Side-chain replacements in a minibinder against FlbT

The surface that this binder covered was a mostly helical patch of the flagellar biosynthesis repressor FlbT from Alsobacter sp. KACC 23698. Alanines, a methionine and a valine gave the patch a nonpolar character, with charged arginine and aspartate side chains alongside them. The binder, a 77-residue miniprotein, lay against it with its second and third helices. All structures and binding effects here were computed rather than measured, and they may be mistaken.

Target sequence: MPFLLELAAQEVIHVGRAVVTNAGDRTRLVIDGLLPILKQRDYLPPHAARSPAERIYVALQEMYLSGSDAAAPELMASTRDLVKQAPSARAQIAQISALVVDQQLYKALKLARALIKAPSSPPESQGSAPREPASQSGCQSG

Starting binder sequence: QSKLIKELKEALEELAEEVQKNSGSKKAREFAETARDFFDAIWEEALSGKYSAKKIRRFIKFFRKQGKLYAKEAAKQ

Predicted structure:
Amino acid sequence: MPFLLELAAQEVIHVGRAVVTNAGDRTRLVIDGLLPILKQRDYLPPHAARSPAERIYVALQEMYLSGSDAAAPELMASTRDLVKQAPSARAQIAQISALVVDQQLYKALKLARALIKAPSSPPESQGSAPREPASQSGCQSG
Amino acid sequence: QSKLIKELKEALEELAEEVQKNSGSKKAREFAETARDFFDAIWEEALSGKYSAKKIRRFIKFFRKQGKLYAKEAAKQ
Repeated sequence: MPFLLELAAQEVIHVGRAVVTNAGDRTRLVIDGLLPILKQRDYLPPHAARSPAERIYVALQEMYLSGSDAAAPELMASTRDLVKQAPSARAQIAQISALVVDQQLYKALKLARALIKAPSSPPESQGSAPREPASQSGCQSG
Repeated sequence: QSKLIKELKEALEELAEEVQKNSGSKKAREFAETARDFFDAIWEEALSGKYSAKKIRRFIKFFRKQGKLYAKEAAKQ
């Protein structure tokens, strides 16, 4: 299933470990493959992650883009820090953890993004089903 | 189900003990504490009946994989 996207001039998209920059005018791309994709607006630069929720996001992002569990220890450390600061987030953390062990890392990222936006919010945030982008958001290699 | 929860507890305790045995560094000690805290969160959810047996088996598999990776790194010396 091809992934269709529009990139502005100089806009970046992450494809696995590759970083693709549009060096020209605004254009449309079709990416046909099973690689993890993350748009510029969904990418959190690791050096910009300050809060525990942001560090959780970066760890999940690394696992998603790399296909490796190497960031799992950092994920667990960031989770501990968040629960210490905001015990009310335990339910959201449990949801994220369940998605990680089911290898649904893109969905876990979506929940973690909601955690950054409203860390005290209940789980009714936008952690529900992603709509239909043509993206292969399923790192469901399981 | 209580057999699976016991297996999950054992897998996490084995991971924590291996890290503690080899803990000569602050990082290793912090990892062991973090794994224990993460286990406690999963354990509470499992006891509340929120996780299916299939989900618990996936957690066991995940933690055994992490333990194997840790043991492999420790053996590299």

Each mutant was made from the best design so far, and every replacement was in the binder.

1. Glu33His changed a glutamate in helix 2 that had no lasting contact with the target. The modelled interaction stayed about as strong, and the starting design was retained. The histidine found no steady partner either. A nearby salt bridge between binder Asp37 and target Arg80 disappeared, apparently at little cost.

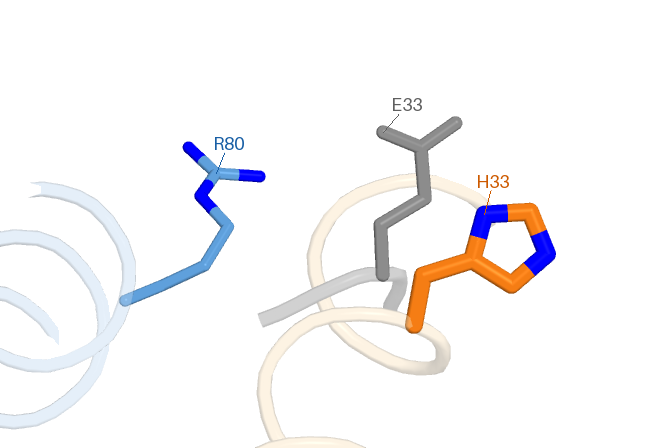
Glu33His beside target Arg80, with the old side chain in gray, the new one in orange and the target in blue. These views use one predicted model apiece and draw its polar contacts as dashes; a bond that most other predictions lack is treated as absent in the text.

2. Ala41Lys put a long, positive side chain in place of a helix 2 alanine that only grazed target Arg90. This weakened the modelled interaction, and the lysine was dropped. The mutant could not be placed on the target with confidence, so its contacts were unknown. Repulsion between the lysine and the similarly charged arginine was one plausible cause.

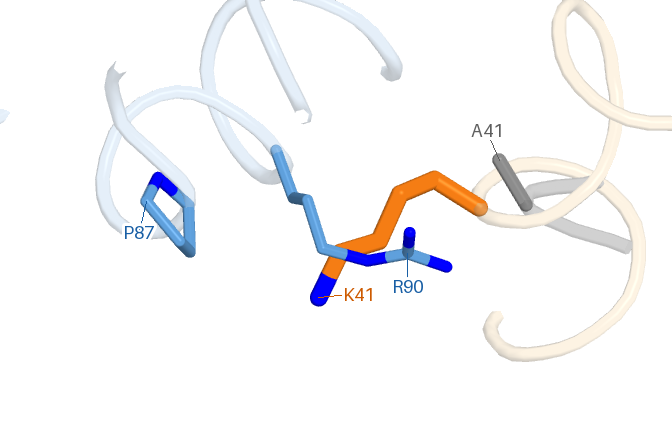
Ala41Lys, laid onto the earlier design's pose, with target Pro87 and Arg90.

3. Glu45Ala/Phe59Tyr altered both contacting helices. Binder Glu45, in helix 2, had rested against target Ala94, while Phe59, in helix 3, had covered target Ser97, Ala98 and Val101. The modelled interaction got weaker, and neither replacement was kept. No reliable pose emerged. Tyrosine's hydroxyl may have been costly to bury on this largely nonpolar spot, or alanine may have been too short to reach Ala94.

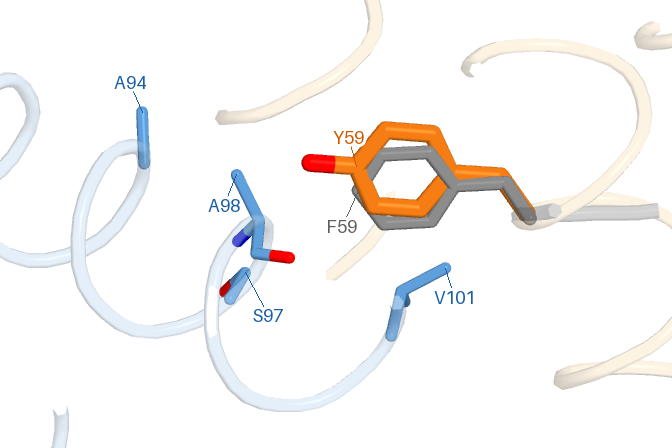
Phe59Tyr with target Ala94, Ser97, Ala98 and Val101.

4. Arg58Gln/Phe59Leu replaced neighbors in helix 3. Arg58 had lain against target Val101 and Asp102, forming a salt bridge with the latter, and Phe59 had sat on target Ser97, Ala98 and Val101. The result was a weaker modelled interaction, so the mutant was set aside. Its position on the target was uncertain. Glutamine lacked the charge for a salt bridge and leucine lacked the broad face of a ring, and either loss could have mattered.

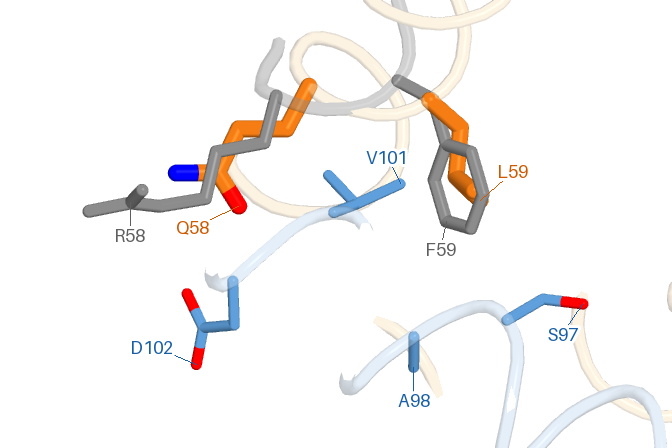
Arg58Gln/Phe59Leu with target Ser97, Ala98, Val101 and Asp102.

5. Glu44His exchanged a helix 2 glutamate that just brushed target Arg90. The strength of the modelled interaction hardly moved, and the replacement was not carried forward. His44 made no stable contact, although binder Thr34 gained a hydrogen bond to target Arg80. In this design, the glutamate's glancing contact seemed to contribute little.

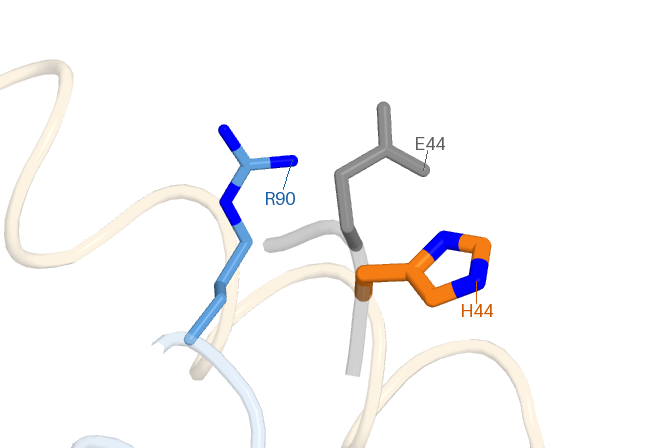
Glu44His with target Arg90.

6. Glu45Leu/Phe59Trp placed leucine where the binder had touched target Ala94, and tryptophan where it had covered target Ser97, Ala98 and Val101. The modelled interaction weakened, leaving the starting design in place. There was no trustworthy pose to inspect. Tyrosine, leucine and tryptophan at position 59 had now all appeared in mutants that lost ground, which suggested a close fit for phenylalanine, although each had come with a second replacement.

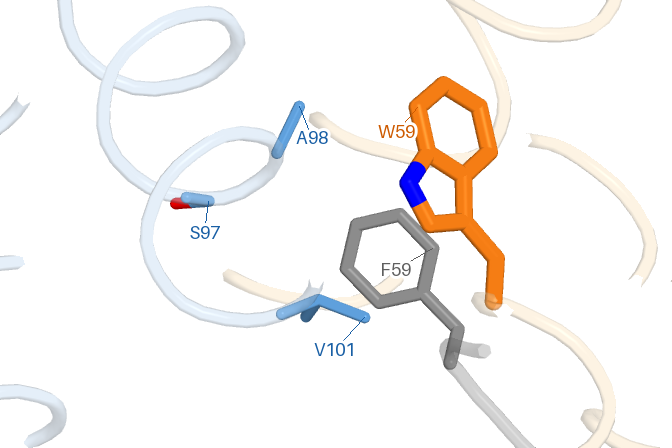
Phe59Trp with target Ser97, Ala98 and Val101.

7. Glu33Trp/Ala41Gly enlarged one helix 2 side chain and removed another. Glu33 had had no steady partner, and Ala41 had only skimmed target Arg90. A weaker modelled interaction followed, and the pair was discarded. The binding arrangement could not be predicted reliably. Glycine's flexibility may have destabilized the helix, but an effect of the bulky tryptophan could not be excluded.

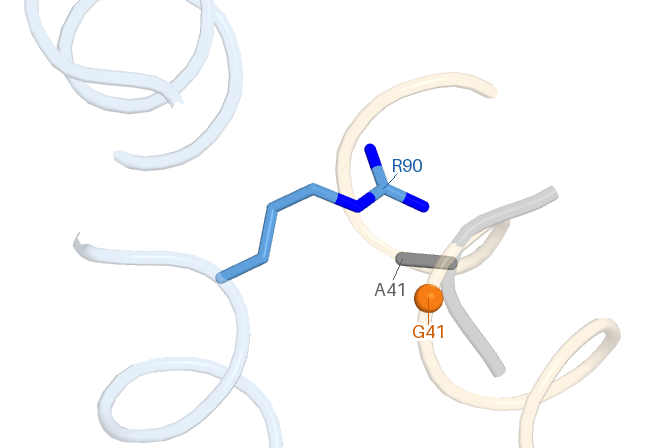
Ala41Gly, laid onto the earlier design's pose, with target Arg90.

8. Thr34Asp/Phe62Ile changed a helix 2 threonine that lay against target Met76 and Ala77, and a helix 3 phenylalanine that leaned on target Val101. Together they made the modelled interaction weaker, and the mutant was not kept. It had no dependable pose. Isoleucine, shorter and branched near the backbone, may have failed to fill the ring's place, but this mutant could not separate that effect from the new charge at position 34.

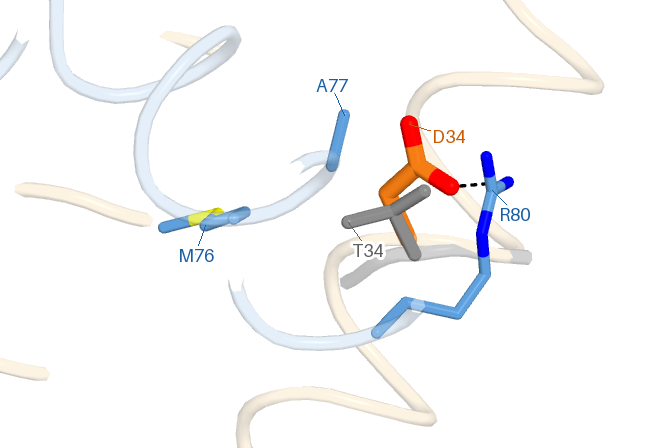
Thr34Asp with target Met76, Ala77 and Arg80.

9. Ala16Leu/Lys76Ala involved binder residues in helices 1 and 3, neither in steady contact with the target. The modelled interaction got stronger, and this mutant became the best design so far. Neither new residue made a lasting target contact, but binder Lys65 now nestled against target Asp69, already its salt-bridge partner. The contacts did not readily explain the gain. Leucine might have improved the binder's internal packing, or alanine might have steadied the end of its helix.

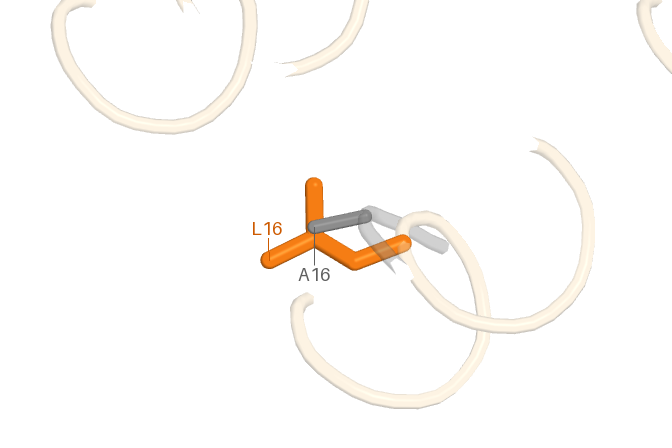
Ala16Leu, with no target residue close enough to be drawn.

10. Ala41Ile enlarged the helix 2 alanine, which in this design lightly brushed target Arg90, Ile93 and Ala94. The modelled interaction became much stronger, and Ile41 was carried forward with Leu16 and Ala76. The isoleucine packed against target Val83, Arg90, Ile93 and Ala94, and binder Glu44 gained a salt bridge with Arg90. Because it was made alone, this replacement could take the credit. It probably filled a nonpolar hollow that alanine had left mostly empty, without the charge that lysine had brought.

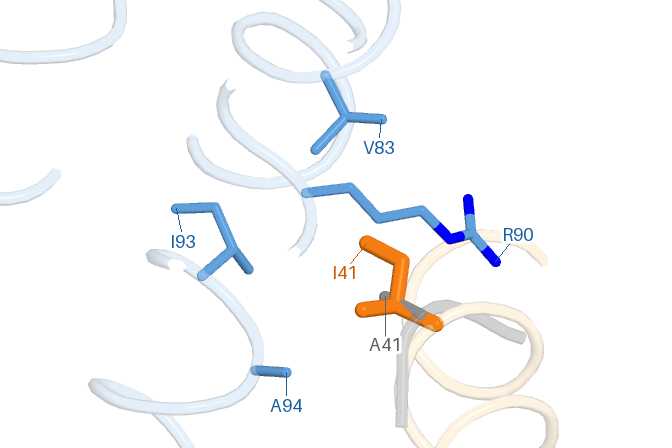
Ala41Ile with target Val83, Arg90, Ile93 and Ala94.

11. Phe62Tyr/Leu69Phe modified helix 3, where Phe62 now lay against target Ala72, Met76 and Val101, and Leu69 scarcely reached target Asp69. The modelled interaction was far weaker, and both replacements were rejected. Tyr62 kept Ala72 and Val101 but lost Met76, while Phe69 met target Ala70. The polar hydroxyl may have drawn the ring away from the methionine, though the larger residue at position 69 could also have disturbed the fit.

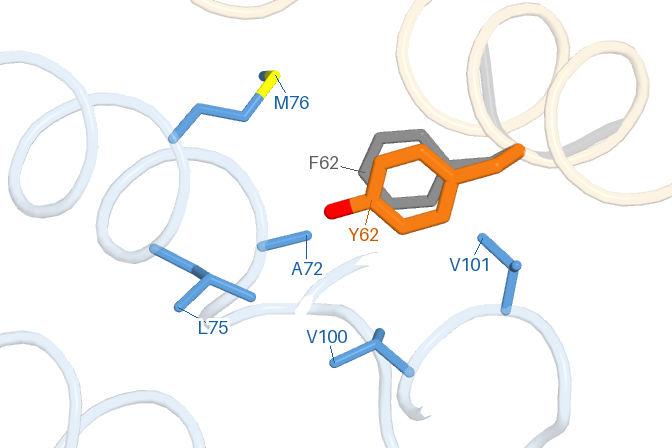
Phe62Tyr with target Ala72, Leu75, Met76, Val100 and Val101.

12. Lys55Trp/Phe62Met replaced a helix 3 lysine that touched target Ala98 and formed a salt bridge with target Asp102, along with the ring that covered target Ala72, Met76 and Val101. The pair greatly weakened the modelled interaction and was dropped. No convincing placement was found. Tryptophan offered bulk but no charge to pair with Asp102, and flexible methionine may have been a poor substitute for a rigid ring.

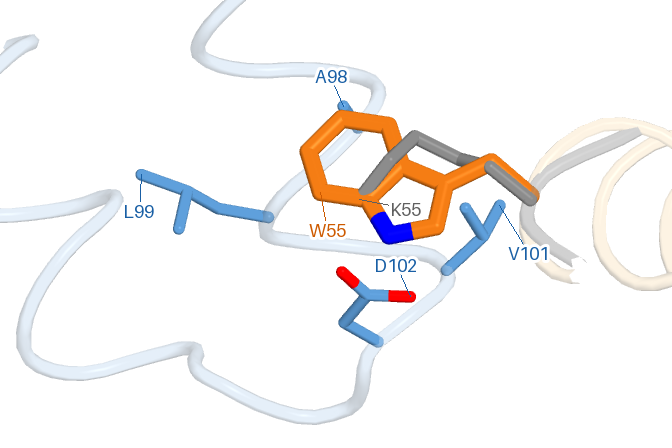
Lys55Trp, laid onto the earlier design's pose, with target Ala98, Leu99, Val101 and Asp102.

13. Phe38Met/Phe62Trp exchanged binder rings that shared target Met76. Phe38, in helix 2, had also touched target Ser97, and Phe62 had also touched target Ala72 and Val101. The modelled interaction came out much weaker, so both phenylalanines stayed. Met38 contacted target Met76 and Thr79, and Trp62 contacted Met76 and Val101. Binder Glu33 settled against target Arg80, but Ile41 lost target Val83, and the binder's loop residue Tyr51 lost its hydrogen bond to the backbone of target Ala94. These scattered changes suggested that the new shapes had shifted how the binder sat.

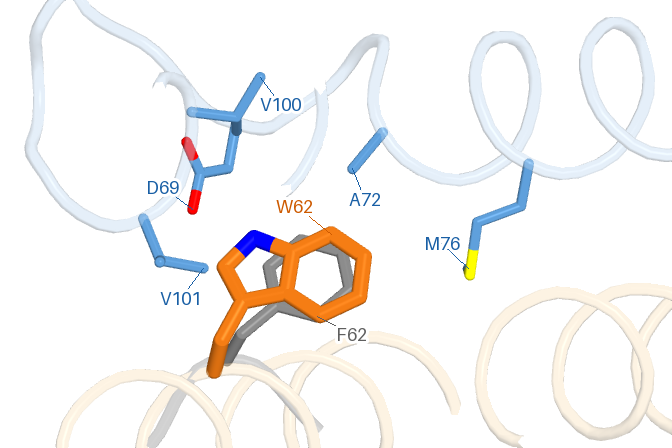
Phe62Trp with target Asp69, Ala72, Met76, Val100 and Val101.

14. Thr34Met/Ile42Leu lay within helix 2. Thr34 had rested on target Met76 and Ala77 and hydrogen-bonded to target Arg80, whereas Ile42 had only grazed target Ser97. The modelled interaction weakened sharply, and the mutant was set aside. Met34 kept the packing but not the hydrogen bond. Leu42 met target Ser97 and Ala98, and binder Phe38 and Tyr51 reached target Val101 and Ala98, respectively. However, target Arg90 lost its contact with binder Ile41 and a backbone hydrogen bond with binder Asp40, and Tyr51's bond to target Ala94 broke. The added nonpolar contacts apparently did not repay these losses.

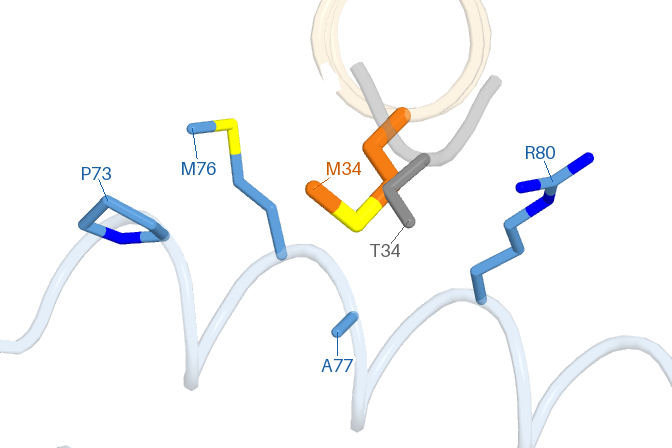
Thr34Met with target Pro73, Met76, Ala77 and Arg80.

15. Thr34Asp/Lys55Gln changed the same threonine, next to target Met76, Ala77 and Arg80, and the lysine that touched target Ala98 and paired with target Asp102. The modelled interaction strengthened, and both replacements joined the best design so far. Asp34 kept the packing and formed a salt bridge with Arg80, while Gln55 hydrogen-bonded to Asp102. Binder Glu33 and Tyr51 gained packing against Arg80 and Ala98, respectively, whereas Ile41 left target Val83 and Arg58 packed less against Asp102. The new charge pair was a plausible source of the gain, though glutamine may have contributed. The result also hinted that Phe62Ile had been the liability in mutant 8, although the surrounding design differed.

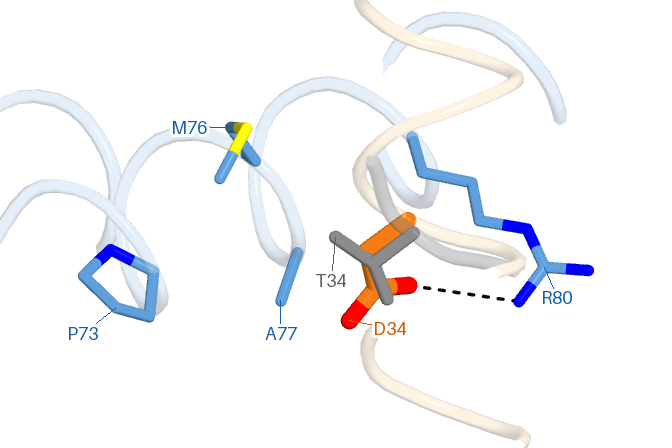
Thr34Asp with target Pro73, Met76, Ala77 and Arg80.

16. Ile41Tyr/Phe59Leu added a ring at one site and removed one at another. Ile41 had fitted against target Arg90, Ile93 and Ala94, and Phe59 against target Ser97, Ala98 and Val101. The modelled interaction got far weaker, and neither was adopted. Tyr41 reached target Thr79, Val83, Arg90 and Ile93 but left Ala94, and Leu59 held only Val101. Binder Ile42 gained Ser97, while Phe62 and Lys65 lost their packing against target Met76 and Asp69, respectively. Tyrosine may have been too large for its site, leucine too small for its own, or both.

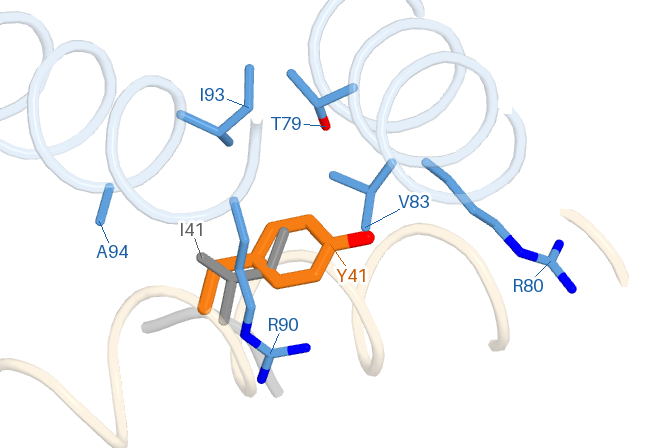
Ile41Tyr with target Thr79, Arg80, Val83, Arg90, Ile93 and Ala94.

17. Lys9Arg/Glu33Ala replaced a helix 1 lysine with no steady target contact and a glutamate that by now lay against target Arg80 in a salt bridge. The modelled interaction was essentially unchanged, and the best design so far stood. Arg9 found no target partner, and Ala33 only skimmed Arg80. The lost bridge was probably dispensable because binder Asp34 and Asp37 already paired with that arginine.

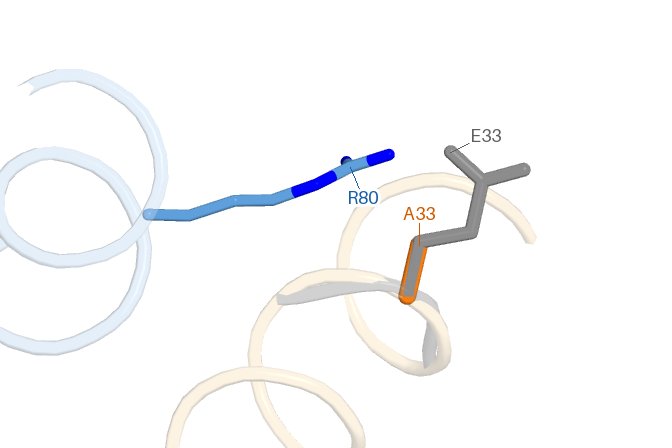
Glu33Ala with target Arg80.

18. Ile41Glu introduced a negative charge where isoleucine had packed against target Arg90, Ile93 and Ala94. This left the modelled interaction much weaker, and isoleucine was retained. Glu41 lay against target Thr79 and Val83 and formed no salt bridge with Arg90. Elsewhere, binder Arg58 regained packing against target Asp102, and Glu33 lost its packing against target Arg80. Despite the nearby arginine, the site seemed to suit a nonpolar side chain, probably because partly burying a charge cost more than it returned.

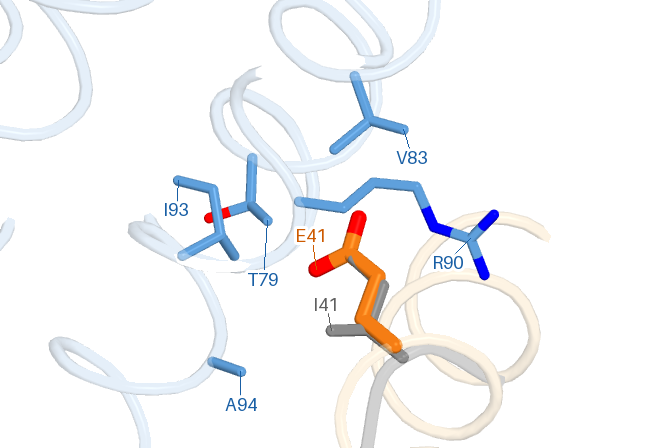
Ile41Glu with target Thr79, Val83, Arg90, Ile93 and Ala94.

The best design overall was mutant 15, which carried Ala16Leu/Thr34Asp/Ala41Ile/Lys55Gln/Lys76Ala. Its modelled interaction was far stronger than that of the starting design, and its interface was predicted with confidence.

Final binder sequence: QSKLIKELKEALEELLEEVQKNSGSKKAREFAEDARDFFDIIWEEALSGKYSAKQIRRFIKFFRKQGKLYAKEAAAQ

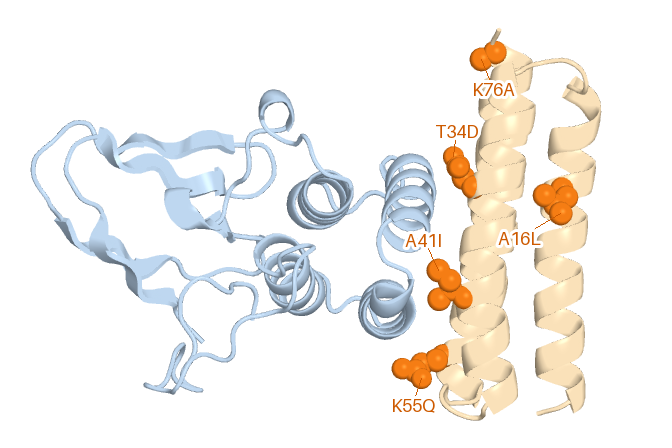
The whole final complex, with the target in pale blue, the binder in pale orange and the side chains that differ from the start as orange spheres.

The predictions favored a closely fitted nonpolar center. The clearest preference was at binder position 41, for a medium-sized, branched hydrophobic side chain, isoleucine, against target Arg90, Ile93 and Ala94. Binder phenylalanines 31, 38 and 62 gathered around target Met76, and Phe59 covered target Ser97, Ala98 and Val101. Every mutant that replaced Phe38, Phe59 or Phe62 had a weaker modelled interaction, though none of these was changed alone and Phe31 was never varied.

Around that center, the predictions favored polar partners for the target's charges: binder aspartates 34 and 37 for Arg80, Glu44 for Arg90, Gln55 and Arg58 for Asp102, and Lys65 for Asp69. Binder Tyr51 added a hydrogen bond to the target backbone, and position 33 tolerated histidine or alanine. Away from the interface, binder Leu16 and Ala76 were favored as a pair. The predictions argued against a charge of either sign at position 41 and, less certainly, against glycine or tyrosine there, reshaping the phenylalanines, or trading hydrogen bonds for extra nonpolar contact.